Designing a nanobody against CutA

The target is the periplasmic divalent cation tolerance protein CutA from Granulibacter bethesdensis: MTEEKPVVVYATCADEEEARRIGRALIEACLAACVNMRPHTAIYRWNGQIEEGAEFGLLIKTTASQQEAAMALIRQMHSYELPGILCLHVAGGDPAYLQWICDNAGGQR

The starting nanobody, numbered sequentially along its chain, is: QVQLQESGGGLVQAGGSLRLSCAASGSTISGDLVGWYRQAPGKQREFVAISYKDIDVAAGSVKGRFTISRDNAKNTVYLQMNSLEPEDTAVYYCNVLVGSENYWGQGTQVTVSA

Predicted starting complex, target first:
């Protein structure tokens, strides 16, 4: 079949409730195989000031063919004016795990 | 078993409009994730628009031009396509996620001429 490539979408959320809500939606919509949720502290410049605050990160295991839909849904559900949403290339990984991502993220299921 | 039938495709000049319809039978689709995907010759199938609960999203390439909608009384999903471009030429597929199971239509051809 067509060669499907795994990718990771990384998104930052304001808190655990937002991260869980968005993560569950991605899984329910079959736009991701897996979503990891992690608390973190962000340090960034905003309006000329250095800000620091607690956030939640989402590491979203999906595919090249589904990543645009996943990011569009994250964007629509997000509380931030400018949410951090990135698509990351997967340079390699455990073959069985990469295949599992491709088997479990997509409308073909 | 859910069955999906697309209609409304055809040949249209650039700048024109089409409305695609996807009639579902075998189950009601109210409350389910619905969407439209497309596949051009030699390309992988790509996301066009989905409606998840009360949230509608569209691919960047069609945002502002294409609108997904549904009429639950008619058990039908629509894709309104405005300002069509030759790059929109593709077979368009309706998709519905019922429970954990995806259903696909057989596709309808849209051809946009310069």
């Amino acid at each position: 079949m067509t060669e499907e490539k795994p990718v990771v979408v990384y998104a930052t959320c304001a808190d655990e409730e937002e991260a869980r809500r968005i993560g569950r939606a991605l899984i329910e919509a079959c736009l991701a195989a897996c979503v990891n949720m992690r608390p973190h502290t962000a340090i960034y410049r905003w309006n000329g000031q250095i800000e620091e605050g607690a956030e939640f990160g989402l590491l979203i295991k999906t595919t090249a063919s589904q990543q645009e839909a996943a990011m569009a849904l994250i964007r629509q559900m997000h509380s931030y004016e400018l949410p951090g949403i990135l698509c990351l290339h997967v340079a390699g990984g455990d073959p069985a795990y990469l295949q599992w991502i491709c088997d479990n993220a997509g409308g073909q299921r | 078993q859910v069955q999906l039938q697309e209609s409304g495709g055809g040949l249209v000049q650039a700048g024109g409009s089409l409305r695609l319809s996807c009639a579902a039978s075998g189950s009601t689709i109210s409350g389910d994730l619905v969407g439209w995907y497309r596949q051009a010759p030699g390309k992988q199938r790509e996301f066009v628009a989905i409606s998840y609960k009360d949230i509608d999203v569209a691919a960047g390439s069609v945002k502002g031009r294409f609108t997904i909608s549904r009429d639950n009384a008619k058990n039908t999903v629509y894709l309104q396509m405005n300002s069509l471009e030759p790059e929109d030429t593709a077979v368009y597929y309706c998709n519905v996620l019922v429970g954990s199971e995806n259903y696909w239509g057989q596709g309808t051809q849209v051809t946009v001429s310069a």

Every structure here is a computed model, and every binding outcome is a prediction rather than a measurement.

Problem 1. The binder's L97, in CDR3, rests against the target's A29 and C30. Does L97W leave predicted binding intact?

Solution. No, it impairs it severely, and the model cannot place the binder reliably. The broad, rigid tryptophan ring is probably too bulky here. The starting design remains the current lead.

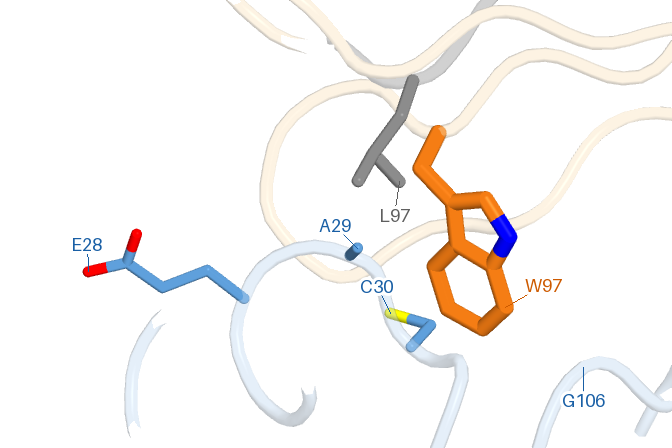
L97W beside target E28, A29, C30 and G106, with the old side chain gray, the new one orange and target residues blue. The close-ups each come from a single predicted structure, whose polar contacts are dashed; a bond that most other predictions lack is treated as absent in the text.

Problem 2. In CDR2, Y52 lies against target A25, E28, A29 and L73 and hydrogen-bonds to E28. In CDR3, E101 has no lasting contact. Explain briefly how Y52S/E101I changes predicted binding.

Solution. It erodes binding badly, leaving no trustworthy pose. Serine cannot cover the surface that tyrosine does, a likely cause, though the swaps are not separated.

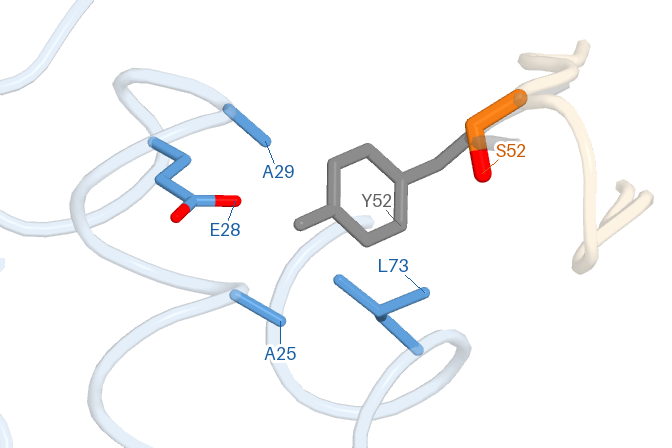
Y52S overlaid on the lead's pose, with target A25, E28, A29 and L73.

Problem 3. The binder's K53, in CDR2, forms a salt bridge with target E28. Is K53G a predicted upgrade over the current lead?

Solution. No, it is a steep downgrade, and the binder's placement becomes uncertain. Glycine removes the charge pairing and may also loosen the loop.

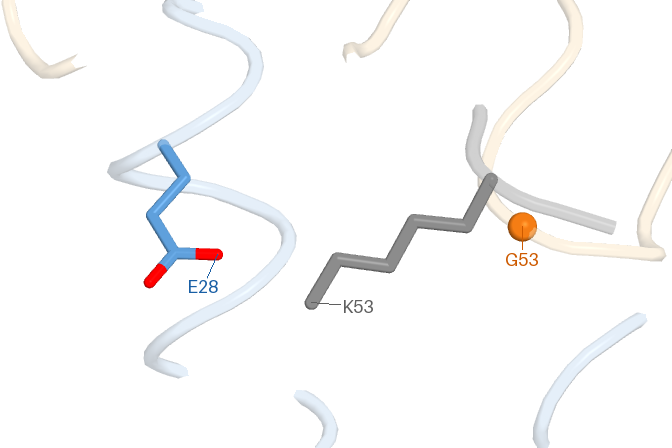
K53G beside target E28.

Problem 4. Next to the binder's Y52, I55 contacts target L73, Q76 and M77. Its neighbor D56 grazes target Q76, and E101 makes no regular contact. Evaluate Y52R/I55R/D56S/E101M against the current lead.

Solution. It is predicted to underperform by a wide margin, with no dependable pose. Two charged arginines may suit this largely nonpolar patch poorly, but no one swap can be blamed.

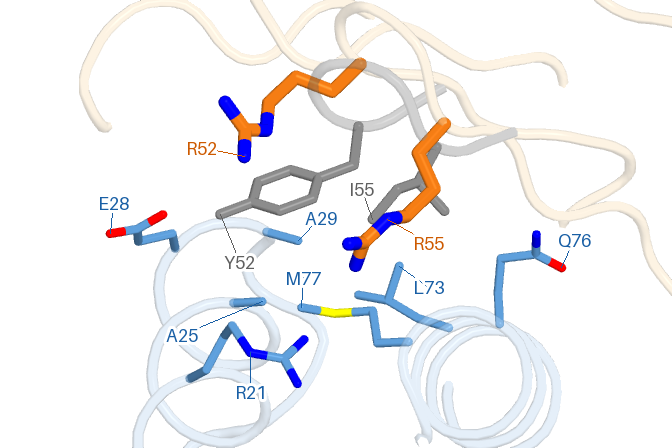
Y52R and I55R overlaid on the lead's pose, with target A25, E28, L73, Q76 and M77.

Problem 5. The binder's L33, in CDR1, shares target A29 with Y52. Its V57, in CDR2, meets target A72 and Q76, and its N102, in CDR3, meets G107. Does L33S/Y52N/V57I/N102G reduce predicted affinity?

Solution. Yes, greatly, and no convincing complex emerges. Three side chains shrink at once, which plausibly strips away too much contact surface.

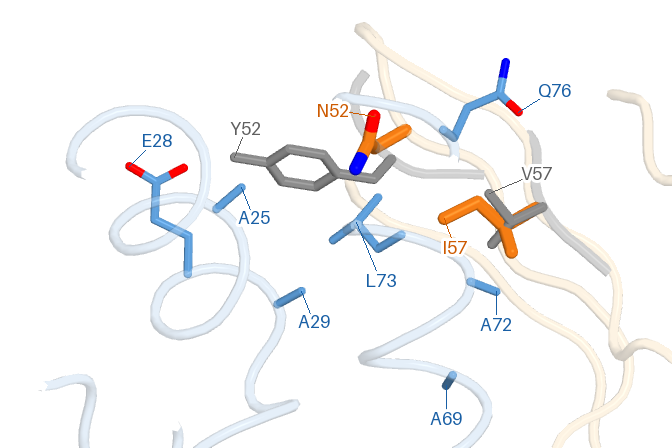
Y52N and V57I overlaid on the lead's pose, with target E28, A29, A72, L73 and Q76.

Problem 6. The binder's A59, in CDR2, only brushes target E68. Should A59R be avoided?

Solution. Yes, predicted binding drops. R59 forms a salt bridge with target E68, and binder R45 reaches target Q108, but the backbone hydrogen bond from binder G60 to E68 disappears. The new charge pair apparently fails to pay for the disturbance.

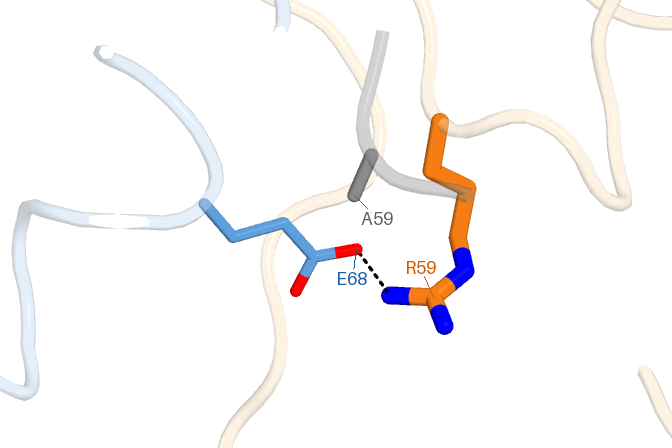
A59R beside target E68.

Problem 7. The binder's A58, in CDR2, skims target A72, while S100, in CDR3, has no stable contact. Does A58Y/S100R leave predicted binding intact?

Solution. Yes, and it improves it, so this becomes the current lead. Y58 still only skims A72. R100 hydrogen-bonds to target N104 and pairs backbone to backbone with Q108. Binder N102 also bonds to Q108's backbone, and V57 gains target L73. Anchoring CDR3 to the target's tail probably helps, though neither swap is tested alone.

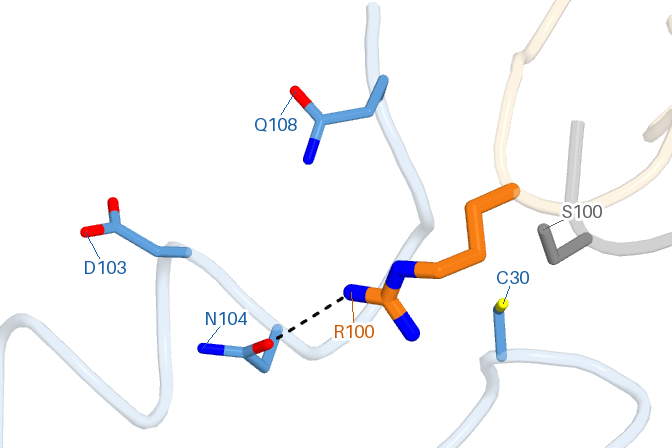
S100R among target C30, D103, N104 and Q108.

Problem 8. The binder's L33 meets target A29, Y52 meets A25 and E28, Y58 grazes A72, and R100 bonds to N104 and Q108. How does L33F/Y52K/Y58I/R100V change predicted binding?

Solution. It erodes binding heavily, and the model finds no clear way to dock the variant. Losing the Y52 ring and R100's polar side chain could both contribute.

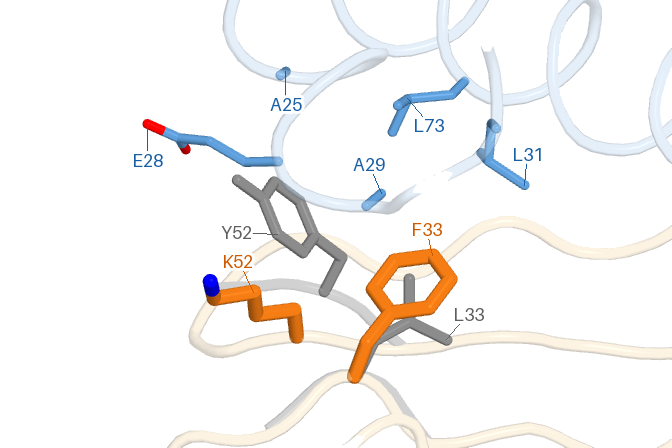
Y52K and L33F overlaid on the lead's pose, with target A25, E28, A29 and L31.

Problem 9. The binder's Y52 contacts target A25 and E28, I55 contacts Q76 and M77, V57 contacts A72, L73 and Q76, and L97 contacts A29 and C30. Is Y52R/I55L/V57I/L97I a predicted upgrade?

Solution. No, it is a major downgrade, without a reliable pose. Three swaps are conservative, making Y52R the natural suspect, although altered branching can also spoil a close fit.

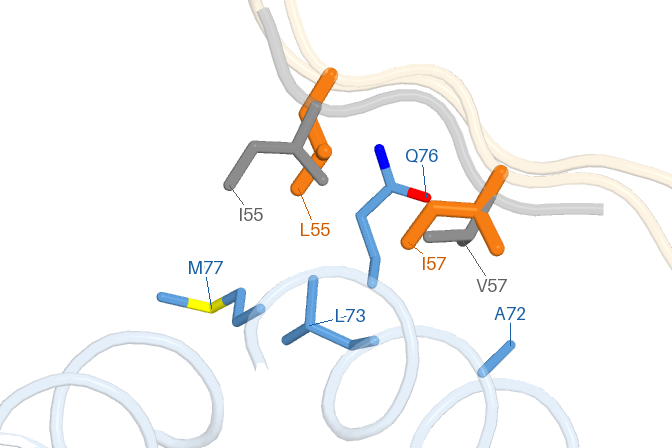
V57I and I55L beside target A72, L73, Q76 and M77.

Problem 10. The binder's D56 brushes target Q76, V57 sits against A72, L73 and Q76, L97 against A29 and C30, and E101 now against Q108. Evaluate D56N/V57A/L97R/E101R against the current lead.

Solution. It is predicted to outperform the lead and replaces it. R97 lies along target C30 and G106 and hydrogen-bonds to Q66 and the backbones of A29, C30 and G106. A57 keeps only A72, while N56 and R101 make glancing contacts. Binder L33, I50 and I55 gain target L31, A69 and L73, respectively. Arginine's nonpolar stem and hydrogen-bonding tip seem well suited to position 97, but the gain belongs to all four swaps together.

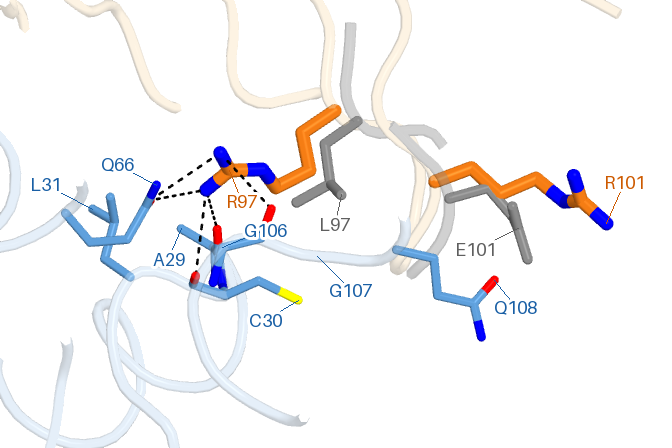
L97R and E101R among target A29, C30, Q66, G106 and Q108.

Problem 11. The binder's Y52 covers target A25, E28 and A29, and N102 bonds to the backbone of G106 and Q108. Does Y52H/N102H lower predicted affinity?

Solution. Yes, sharply, and the pose is no longer credible. Histidine may be too short and polar to replace tyrosine, or may upset the bonds at 102.

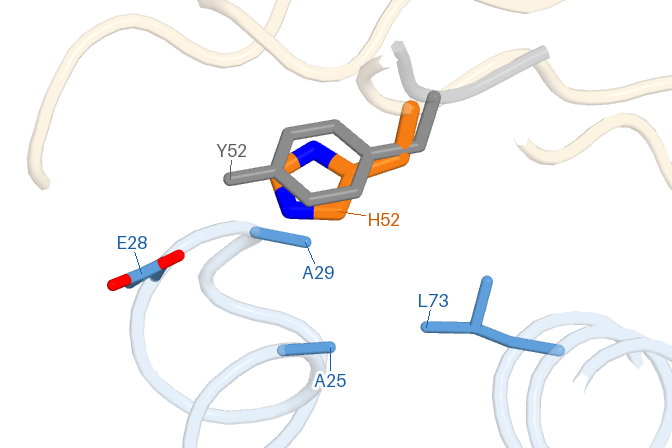
Y52H beside target A25, E28, A29 and L73.

Problem 12. The binder's V34, in CDR1, has no consistent contact with the target. Should V34A be avoided?

Solution. Not necessarily; it is predicted to be about neutral. A34 also stays clear of the target, which likely explains the tolerance. Binder N102 loses a hydrogen bond to target Q108 and gains contact with G107. The swap is not carried forward.

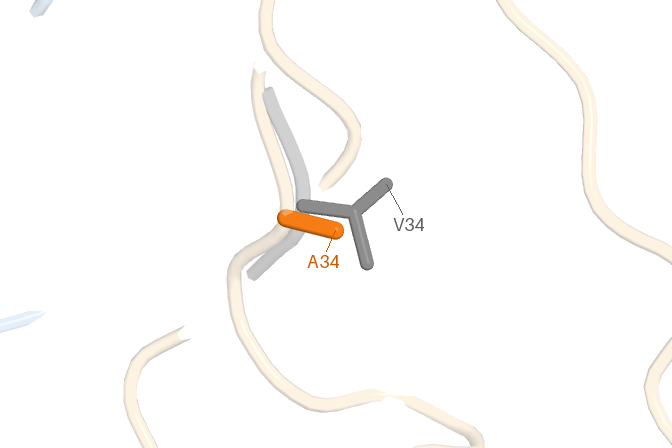
V34A, with no target residue near enough to draw.

Problem 13. The binder's G99, in CDR3, lightly touches target C30. Does G99N leave predicted binding intact?

Solution. Yes, it improves it, and the variant becomes the current lead. N99 makes no persistent contact, so the contacts do not explain the gain. Replacing a flexible glycine might steady the loop.

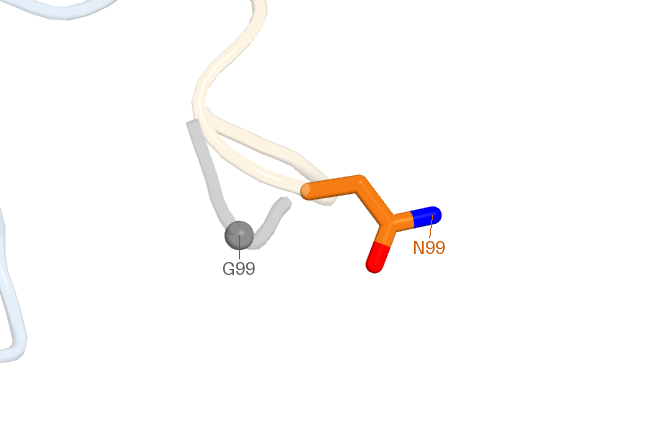
G99N, shown without target residues because none lies close enough.

Problem 14. The binder's Y58 grazes target A72, and N102 bonds to the backbone of G106 and Q108. Explain briefly how Y58N/N102F changes predicted binding.

Solution. It erodes binding greatly. N58 still grazes A72, while F102 lies against G106 and G107 without the former hydrogen bonds. Binder R97 loses its bonds to target A29 and Q66, and Y52 loses A25. A nonpolar ring at 102 probably unsettles the polar network, though Y58N may share the blame.

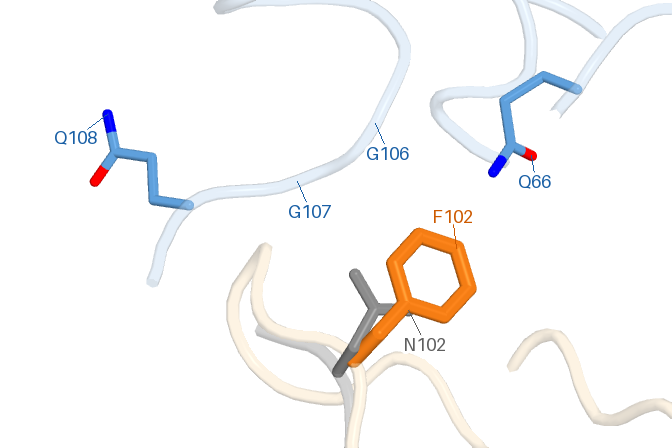
N102F among target Q66, G106, G107 and Q108.

Problem 15. The binder's Y52 hydrogen-bonds to target E28, R97 to A29, Q66 and G106, R100 to Q108, and N102 to G106 and Q108. Is Y52F/R97M/R100L/N102L a predicted upgrade?

Solution. No, it is a downgrade. F52 still meets target E28 and A29, M97 meets C30 and G106, L100 meets C30 and N104, and L102 meets G107, but their hydrogen bonds are gone. Nonpolar contact seems enough to hold a pose, but not to replace those bonds.

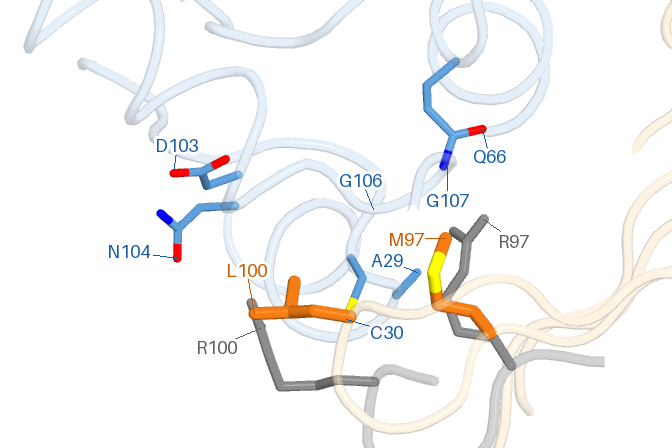
R97M and R100L among target A29, C30, Q66, N104 and G106.

Problem 16. The binder's I50, in CDR2, rests on target A69 and L73. R100 touches target C30 and pairs with Q108's backbone. Evaluate I50V/R100Q against the current lead.

Solution. It is predicted to underperform. Q100 keeps both contacts, but the shorter V50 loses L73 and scarcely reaches A69. Binder R97 loses its C30 contact and its bond to G106, and N102 shifts a bond from Q108 to G107. Looser packing at 50, the lost charge at 100, or both could be responsible.

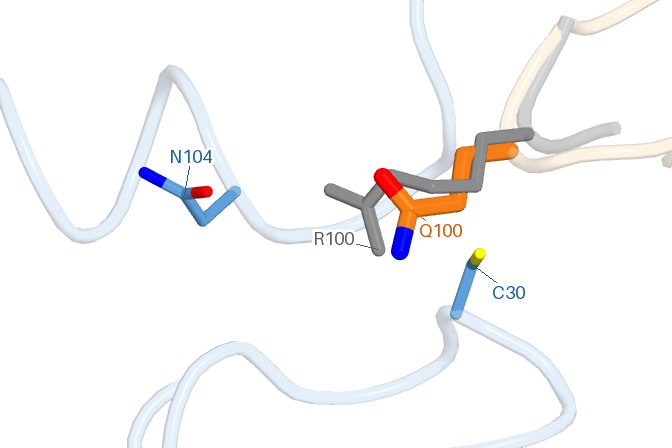
R100Q beside target C30 and N104.

Problem 17. The binder's I50 contacts target A69 and L73, Y52 contacts A25, E28 and A29, N56 brushes Q76, and A57 meets A72. Does I50F/Y52N/N56H/A57V reduce predicted affinity?

Solution. Yes, drastically, with no well-defined pose. Crowding at 50 and a gap at 52 are plausible causes that this step cannot separate.

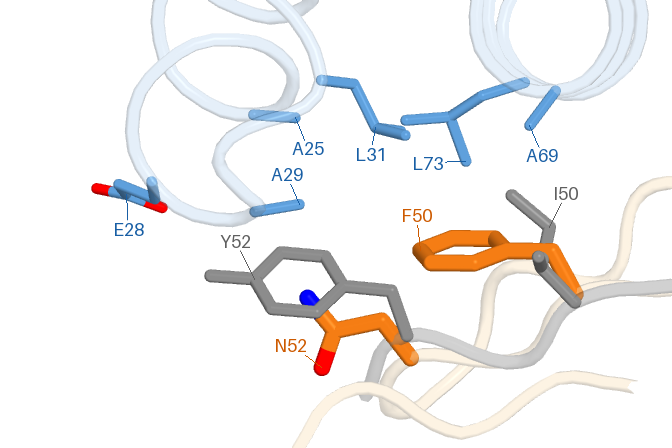
Y52N and I50F overlaid on the lead's pose, with target A25, E28, A29, A69 and L73.

Problem 18. The binder's R97 lies along target C30 and G106 and bonds to Q66 and the backbones of A29 and G106. Should R97N be avoided?

Solution. Yes, predicted binding drops steeply. N97 keeps only the C30 contact, and binder N102 loses its bonds to target Q108. Asparagine is polar but probably too short to span this site, and its retreat seems to loosen the rest of CDR3.

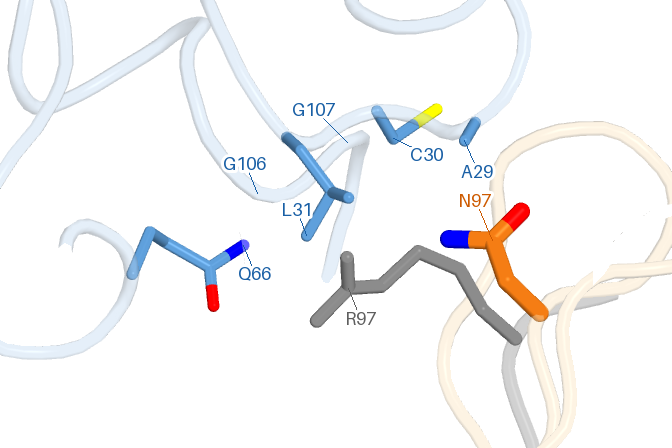
R97N among target A29, C30, Q66 and G106.

The best design overall comes from step 13. It carries D56N/V57A/A58Y/L97R/G99N/S100R/E101R and is predicted to bind far better than the start, with a confidently modeled interface.

Its sequence is: QVQLQESGGGLVQAGGSLRLSCAASGSTISGDLVGWYRQAPGKQREFVAISYKDINAYAGSVKGRFTISRDNAKNTVYLQMNSLEPEDTAVYYCNVRVNRRNYWGQGTQVTVSA

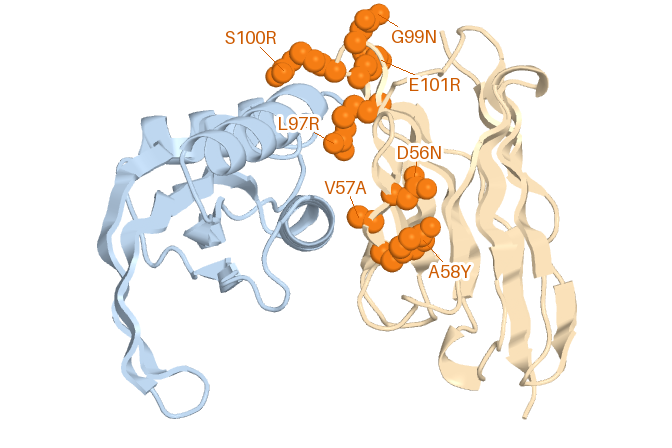
The whole final complex, with the target pale blue, the binder pale orange and side chains that differ from the start as orange spheres.

Against CutA's helices, the predictions favor a close, mostly nonpolar fit from binder L33, F47, I50, I55 and a small residue at 57, covering target A29, A69, A72, L73 and M77. Target E28 is best served by a positive charge at binder position 53 and tyrosine at 52. Every variant lacking Y52 fares worse, though each carries other swaps too, and only the phenylalanine version keeps a credible pose.

In CDR3, the predictions favor a long, flexible hydrogen-bond donor at 97, with arginine reaching target Q66 and exposed backbone at A29 and G106. They also favor R100 and a small polar N102 holding the backbone of the target's tail, and asparagine over glycine at 99. They weigh against a bulky ring or a short amide at 97, glycine at 53, arginine at 59, and trading the hydrogen-bonding side chains for purely nonpolar ones.